The target is the archaeal UPF0235 protein DRN28_04125.

Target sequence: MGRVEVVVKPSGKRSAVTGYDPWRGAFRVEVRAPPVKGRANSEVEEILAELLLVRRASVRVVGGATSRHKVVEVEGLSDEEISSRLKRACGEY

Starting antibody Fv, each chain numbered sequentially: VH: EVQLVESGGGLVQPGGSLRLSCAASGYTSNQVKIHWVRQAPGKGLEWIGGILSVDGGTIFSPKFKGRFTISADTSKNTAYLQMNSLRAEDTAVYYCARSEPLTGMSYWGQGTLVTVSS VL: DIQMTQSPSSLSASVGDRVTITCRASSSDPDLRVHWYQQKPGKAPKLLIYSNSNLQSGVPSRFSGSRSGTDFTLTISSLQPEDFATYYCQQDDSQTLLRTFGQGTKVEIK

The two are predicted to dock like this:
Amino acid sequence: MGRVEVVVKPSGKRSAVTGYDPWRGAFRVEVRAPPVKGRANSEVEEILAELLLVRRASVRVVGGATSRHKVVEVEGLSDEEISSRLKRACGEY
Amino acid sequence: EVQLVESGGGLVQPGGSLRLSCAASGYTSNQVKIHWVRQAPGKGLEWIGGILSVDGGTIFSPKFKGRFTISADTSKNTAYLQMNSLRAEDTAVYYCARSEPLTGMSYWGQGTLVTVSS
Amino acid sequence: DIQMTQSPSSLSASVGDRVTITCRASSSDPDLRVHWYQQKPGKAPKLLIYSNSNLQSGVPSRFSGSRSGTDFTLTISSLQPEDFATYYCQQDDSQTLLRTFGQGTKVEIK
Repeated sequence: MGRVEVVVKPSGKRSAVTGYDPWRGAFRVEVRAPPVKGRANSEVEEILAELLLVRRASVRVVGGATSRHKVVEVEGLSDEEISSRLKRACGEY
Repeated sequence: EVQLVESGGGLVQPGGSLRLSCAASGYTSNQVKIHWVRQAPGKGLEWIGGILSVDGGTIFSPKFKGRFTISADTSKNTAYLQMNSLRAEDTAVYYCARSEPLTGMSYWGQGTLVTVSS
Repeated sequence: DIQMTQSPSSLSASVGDRVTITCRASSSDPDLRVHWYQQKPGKAPKLLIYSNSNLQSGVPSRFSGSRSGTDFTLTISSLQPEDFATYYCQQDDSQTLLRTFGQGTKVEIK
């Protein structure tokens, strides 16, 4: 079970991981959802599930639910596997 | 603009093999999936499977797993559908399509016809 | 696998009519996403509506999509001559990562 940190930009024009911030140790994630409780978190979980090829139920925001900076848990992948795949997805390798 | 072009269709005998290509041009992204979808003459759309563009992770419809494989060559922006042990019921137009996260299949190729005839 | 039962299989309507096409999913998963496509004879499908209710760029606003329970609906508010086509729903199952199309609805214009 692995974890990854993300910084979320709500009300965006796309659903994507847009980069990696090495200062924060977090991936930037743009979501279309407004910054309404639960909506942005659900979209983050869905984006990561699609990019990591895991079930939606395997991805959960476990920290920072009301914050731009969030901790996401992914069942079945290590921290290193998650980070490596997301860096490749956004062109940060 | 994104464009997808299928190629490699044609006539093949039952039991034969064929490899289709889907060449992508225009905006590229490591976050898209390339899908293969087929349509038998006069019939509906049928999803075969897809591949994540950056790392080659694949998901298949259970119906096609084992006979068909999907691969990609990222240096050529091309995905492939390898079809083995072909049967008459595999006769169809084969499309490739591209999806971005959460948006469905927003770009489609023109399709390539595969005819399996004894 | 999630089955998508699309209805009706065909319909005839006049220009200006309101047309409704329904897909019923075999799953009650609240996270199920359904997309809608238009296909004209000899052409590739074209995305109209994504994730239940979002209008794809460049698609006329007479097209809309909605969800109620396990029923997903495509509506054409005022049918136009260019809307003669076959329409498909397609689900993205977030639990299995599989995709499934409905059987299609042929819309004929009188």

All structures and changes in binding here come from computation, not measurement.

## Variant 1: H:V54F

The swap H:V54F is in CDR-H2 (H: and L: mark the binder's heavy and light chains, and target residues have no prefix). The valine rests against R88, in a target helix. Where this swap is made, predicted affinity climbs sharply, and the variant becomes the incumbent, the best design so far.

The phenylalanine keeps R88 and also reaches L51 and A89. Covering this largely nonpolar patch probably outweighs the losses nearby: H:N30 lets go of R88 and A89, and H:K33 loses its hydrogen bond to the E50 backbone.

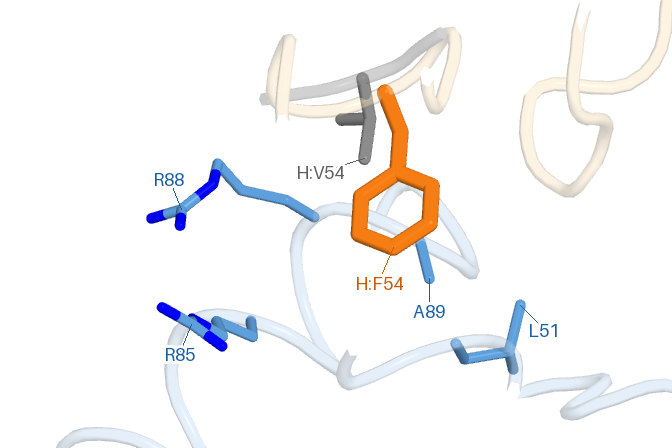
H:V54F near L51, R85, R88 and A89, with the old side chain gray, the new one orange and target residues blue. Each close-up shows one of several predicted models, with close polar atoms joined by dashes; only those that persist from model to model count as bonds in the text.

## Variant 2: H:M105F

H:M105F replaces a CDR-H3 methionine that has no lasting contact with the target. In the model, the swap is a loss for binding, and it is dropped.

The phenylalanine does not engage the target either, and the backbone of L:Q95 gains a hydrogen bond to R55. The contacts do not explain the loss.

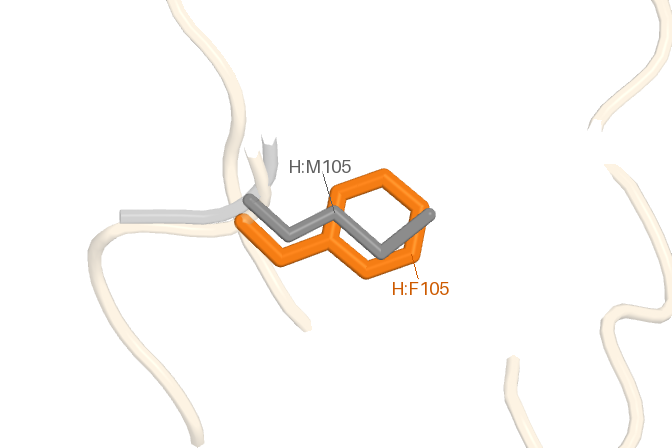
H:M105F, with no target residue near enough to draw.

## Variant 3: H:K33F and L:Q95E

H:K33, in CDR-H1, forms a salt bridge with E50, while L:Q95, in CDR-L3, only grazes R55, R56 and A57. The complex bearing both swaps is predicted to be tighter than the incumbent's, so both are carried forward.

H:F33 trades the salt bridge for contact with the target's loop residue L53. H:L52 gains L51, and L:L97 loses V54. L:E95 remains peripheral, though its charge may suit the nearby arginines. Added nonpolar burial is a plausible cause, but neither swap can be credited alone.

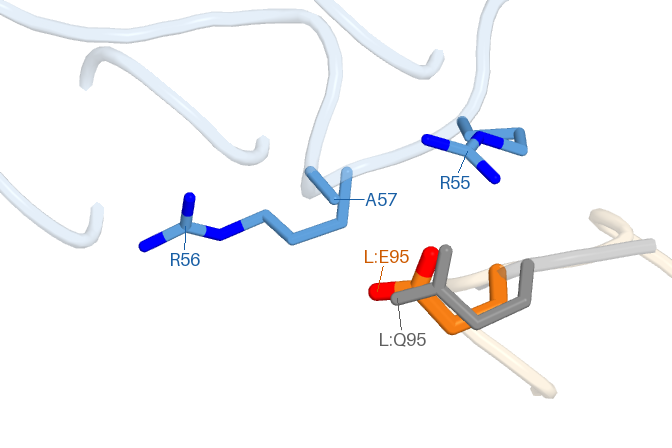
L:Q95E beside R55, R56 and A57.

## Variant 4: H:F54L and H:D55Q

In CDR-H2, H:F54 covers L51, R88 and A89, and H:D55 forms a salt bridge with R85. Following these swaps, computed affinity decreases relative to the incumbent, which stays.

H:L54 makes no stable contact, and the neutral H:Q55 leans against R88 instead of pairing with R85. Either the uncovered patch or the lost charge pair could be responsible.

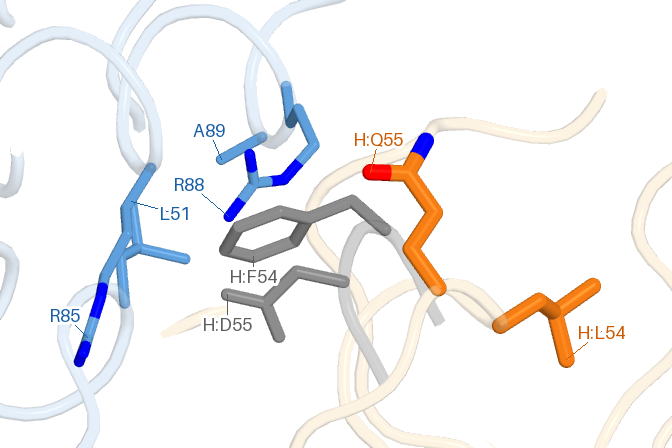
H:F54L and H:D55Q near L51, R85, R88 and A89.

## Variant 5: H:Q31N and H:F54V

H:Q31, in CDR-H1, hydrogen-bonds to the backbones of V17 and A89 and lies against both residues and L51. Its swap is paired with a return to valine at H:54. According to the prediction, the pair makes the binder worse at holding the target, and it is discarded.

The shorter H:N31 keeps L51 and the A89 hydrogen bond but no longer reaches V17. H:V54 touches only R88, while H:N30 regains A89. Undoing the first swap could explain the loss, so the asparagine's share is uncertain.

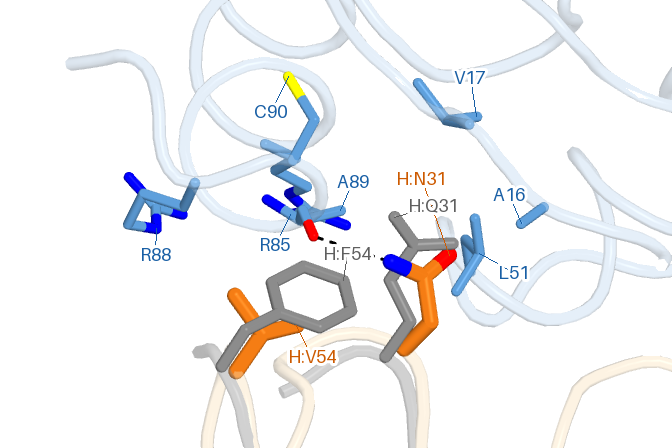
H:Q31N and H:F54V among A16, V17, L51, R85, R88, A89 and C90.

## Variant 6: H:Q31I and H:L102T

H:Q31 links V17 to A89. H:L102, in CDR-H3, nestles against S15 and the helix residues E43, E46, I47 and E50, with its backbone hydrogen-bonded to E50. This variant is expected to bind far more weakly than the incumbent, which stands.

H:I31 cannot form side-chain hydrogen bonds and loses its hold on the target. H:T102 keeps the backbone bond and hydrogen-bonds to S15, but gives up the leucine's packing, although H:P101 picks up I47. Weakening both anchors together probably explains the size of the drop.

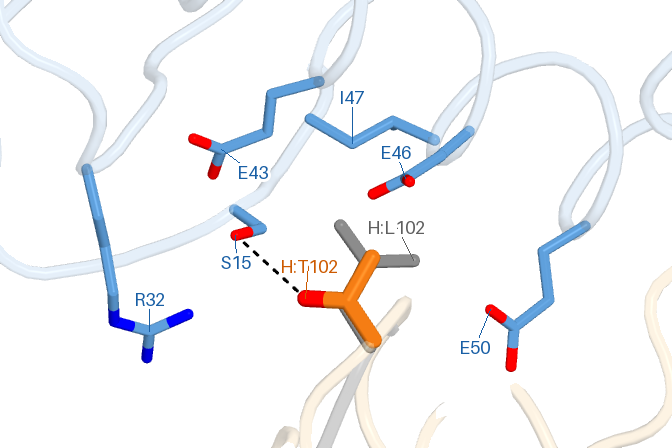
H:L102T near S15, R32, E43, E46, I47 and E50.

## Variant 7: H:D55P and H:T58V

H:D55 pairs with R85, and H:T58, also in CDR-H2, just brushes L53. Where these swaps are made, predicted affinity slips, and neither is kept.

H:V58 stays marginal, and H:P55 only skims R88. The salt bridge is gone, and H:F54 loses L51 and A89, while H:N30 gains A89. Proline restricts the backbone and may have displaced the neighboring ring.

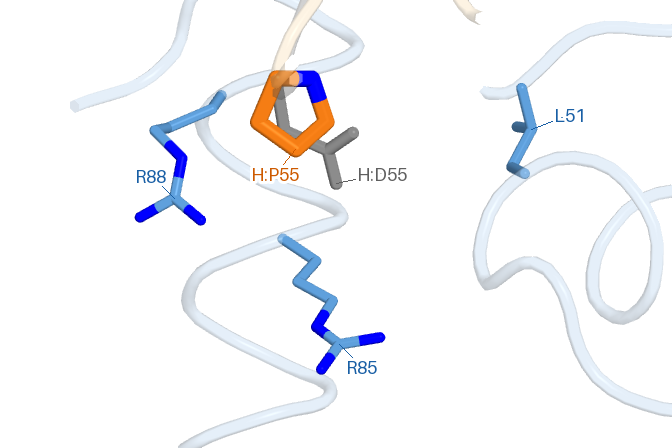
H:D55P near L51, R85 and R88.

## Variant 8: H:T58L and L:R33G

H:T58 lies at the edge of L53, while L:R33, in CDR-L1, forms salt bridges with E46 and E50. As modelled, the pair makes little difference to binding, and the incumbent remains.

H:L58 is still peripheral, L:G33 has no steady contact, and H:D55 loses R85. These salt bridges may be worth little overall, since pairing charges means stripping water from them.

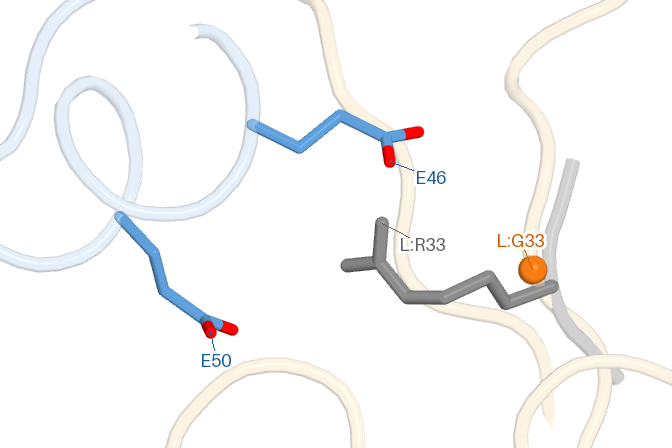
L:R33G opposite E46 and E50.

## Variant 9: H:T58I and L:D92I

H:T58 brushes L53, and L:D92, in CDR-L3, sits close to the like-charged E50. The complex bearing these swaps is predicted to be about as tight as the incumbent's, so neither is adopted.

Both isoleucines make only glancing contact, and L:R33 loses its bridge to E50. Any relief of charge repulsion is apparently small or offset.

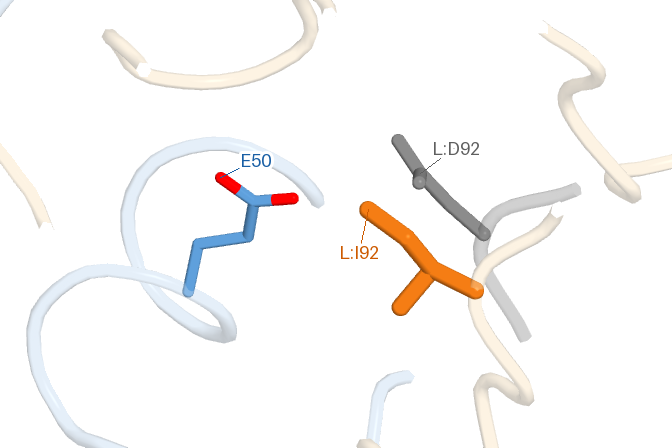
L:D92I beside E50.

## Variant 10: H:L102F

H:L102F changes the leucine that fits against S15, E43, E46, I47 and E50. Following this swap, computed affinity decreases, and the incumbent keeps its leucine.

The phenylalanine retains E43, E46 and the backbone bond to E50, but loses its packing against S15, I47 and E50. Elsewhere, H:D55 switches from R85 to R88, and L:D31 meets R56. The flat, bulky ring probably fits this site poorly.

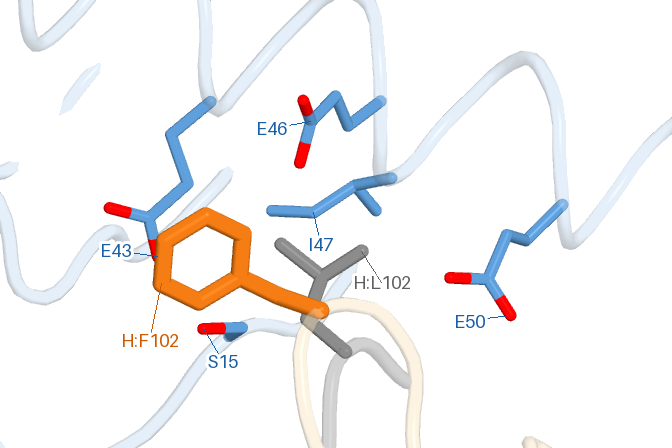
H:L102F near S15, E43, E46, I47 and E50.

## Variant 11: L:D92N and L:R99Y

Both CDR-L3 residues face E50, L:D92 with a like charge and L:R99 through a salt bridge. According to the prediction, the swaps leave the binder no better or worse at holding the target, and the incumbent is unchanged.

L:N92 hydrogen-bonds to E50, L:Y99 makes no lasting contact, and L:R33 also releases E50. The new bond and reduced repulsion may balance the lost bridges, or all may matter little.

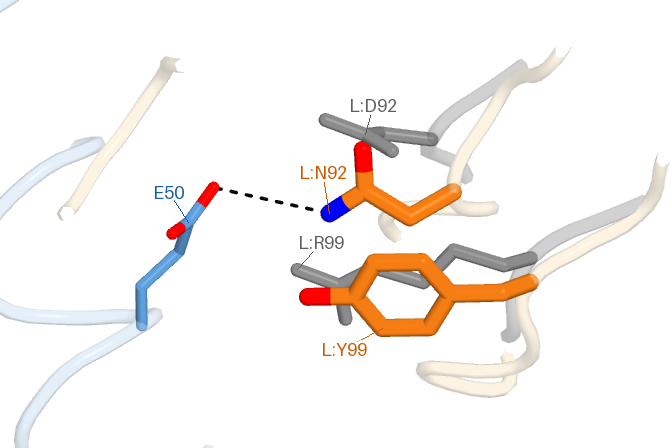
L:D92N and L:R99Y around E50.

## Variant 12: H:N30I and L:Y50N

H:N30, in CDR-H1, now only grazes R88 and A89, and the framework residue L:Y50 grazes the target's R32. The variant is expected to bind on par with the incumbent, and is not kept.

H:I30 is equally marginal, and L:N50 has no stable contact, though L:E95 gains a hydrogen bond to the A57 backbone. Both swapped positions seem too peripheral to matter much.

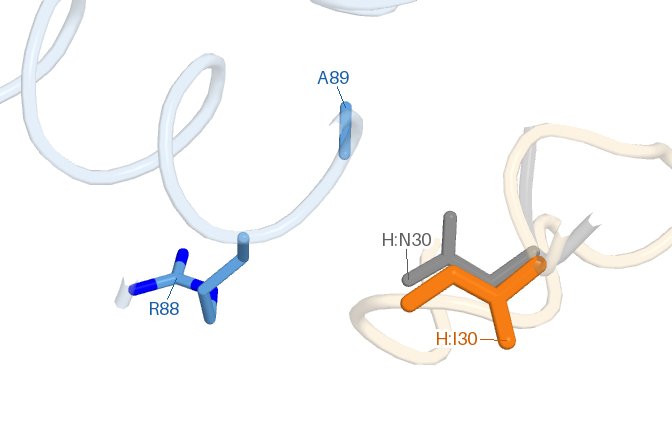
H:N30I beside R88 and A89.

## Variant 13: L:R33K

L:R33K changes the arginine that bridges to E46 and E50. Where this swap is made, predicted affinity is preserved, and the incumbent stays.

The lysine pairs with E46 alone. As in variant 8, the bridge from this position to E50 appears dispensable.

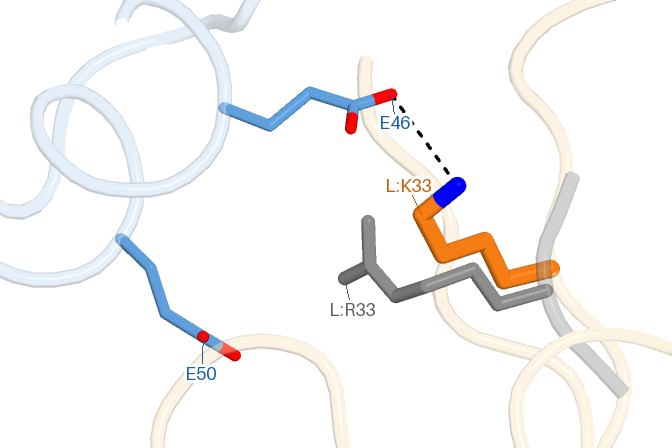
L:R33K opposite E46 and E50.

## Variant 14: H:L102N

H:L102N puts a polar side chain of similar size in place of the leucine lying between S15 and the E43–E50 stretch of helix. In the model, this is a loss for binding, and the swap is dropped.

The asparagine keeps the backbone bond to E50, but its side chain engages only E46, by touch and a hydrogen bond. L:R33 loses E46, while H:P101 gains I47 and L:D31 gains R56. Polar contact appears to be a poor substitute for nonpolar packing here.

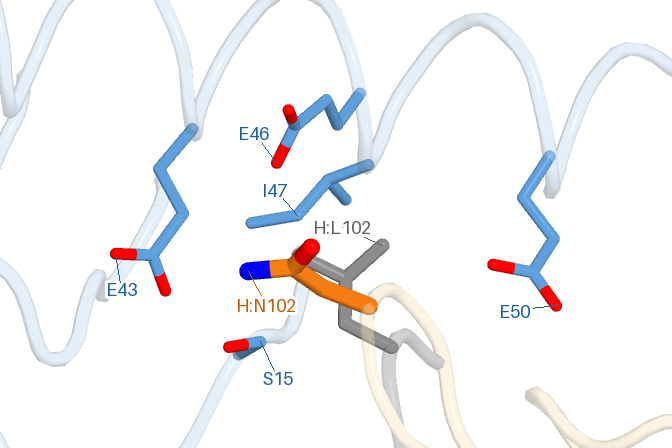
H:L102N near S15, E43, E46, I47 and E50.

## Variant 15: H:F54I and L:E95K

H:F54 spans L51, R88 and A89, while L:E95 hovers near R55, R56 and A57. The complex bearing these swaps is predicted to be looser than the incumbent's, and both are discarded.

H:I54 holds only A89, which H:N30 also picks up. L:K95 just skims R55, bringing a positive charge toward the arginines. Either swap may contribute, though every smaller residue tried at H:54 covers less of the patch.

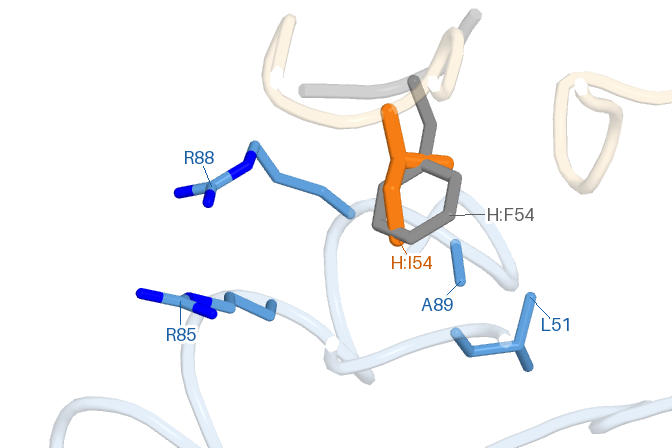
H:F54I near L51, R85, R88 and A89.

## Variant 16: H:L102I

H:L102I replaces the leucine touching S15, E43, E46, I47 and E50 with its isomer. Computed affinity is maintained relative to the incumbent, which remains in place.

The isoleucine keeps E43, E46, I47 and the backbone bond to E50. H:P101 gains I47, H:D55 shifts from R85 to R88, and L:R33 loses E46. Unlike threonine, phenylalanine and asparagine, isoleucine still reaches I47, suggesting that the site favors a leucine-sized aliphatic group.

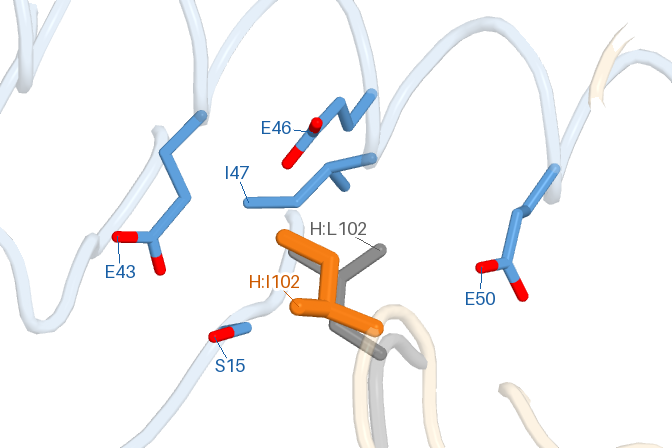
H:L102I near S15, E43, E46, I47 and E50.

## Variant 17: H:G57L and L:R99Y

H:G57, in CDR-H2, lightly touches L53, and L:R99 pairs with E50. This variant is expected to bind far more weakly than the incumbent, and is set aside.

H:L57 presses against L53, but H:L52 loses L51, and L:Y99 again makes no lasting contact. Because L:R99Y was tolerated in variant 11, suspicion falls on replacing the glycine, whose flexibility the loop may need. That is uncertain, since L:D92N may have compensated there.

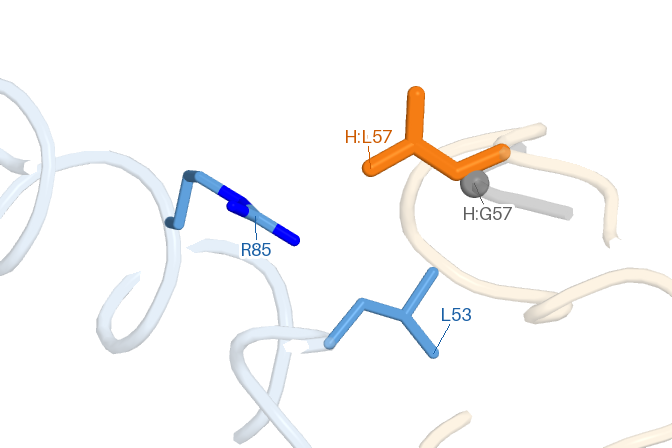
H:G57L near L53 and R85.

## What the target wants

The best design overall is variant 3, carrying H:V54F, H:K33F and L:Q95E. It is predicted to bind far better than the starting design.

Final sequence: VH: EVQLVESGGGLVQPGGSLRLSCAASGYTSNQVFIHWVRQAPGKGLEWIGGILSFDGGTIFSPKFKGRFTISADTSKNTAYLQMNSLRAEDTAVYYCARSEPLTGMSYWGQGTLVTVSS VL: DIQMTQSPSSLSASVGDRVTITCRASSSDPDLRVHWYQQKPGKAPKLLIYSNSNLQSGVPSRFSGSRSGTDFTLTISSLQPEDFATYYCQQDDSETLLRTFGQGTKVEIK

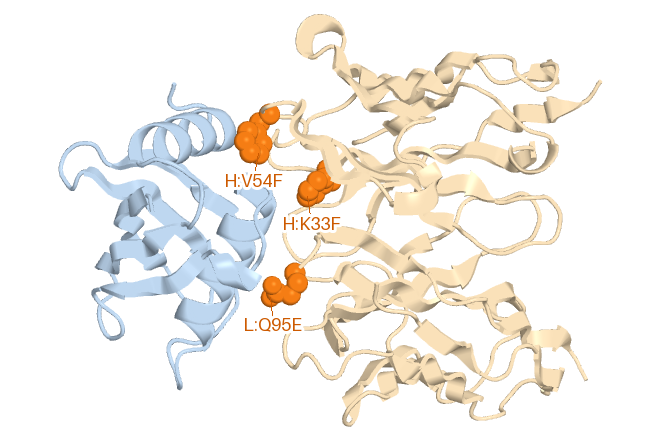
The final complex, with the target pale blue, the binder pale orange and side chains that differ from the start shown as orange spheres.

The predictions favor nonpolar coverage led by the heavy chain. H:54 does best with phenylalanine spanning L51, R88 and A89, and H:102 with leucine or isoleucine reaching I47. H:F33, H:L52, H:I59 and L:L97 surround L53, and H:P101 adds contact with L51. Phenylalanine at H:33 and glutamate at L:95 are supported only as a pair.

Among polar contacts, the predictions favor keeping H:Q31, which reaches the backbones of V17 and A89, and H:D55, near R85, although neither was swapped alone. The backbones of H:L102 and L:S94 also hydrogen-bond to E50 and R56, respectively. The light-chain charges facing E46 and E50 appear more forgiving, as do the peripheral H:30, H:58 and L:50.

The predictions argue against a smaller side chain at H:54, a polar or aromatic one at H:102, and phenylalanine at H:105. Less certainly, they disfavor proline at H:55 and bulk in place of H:G57.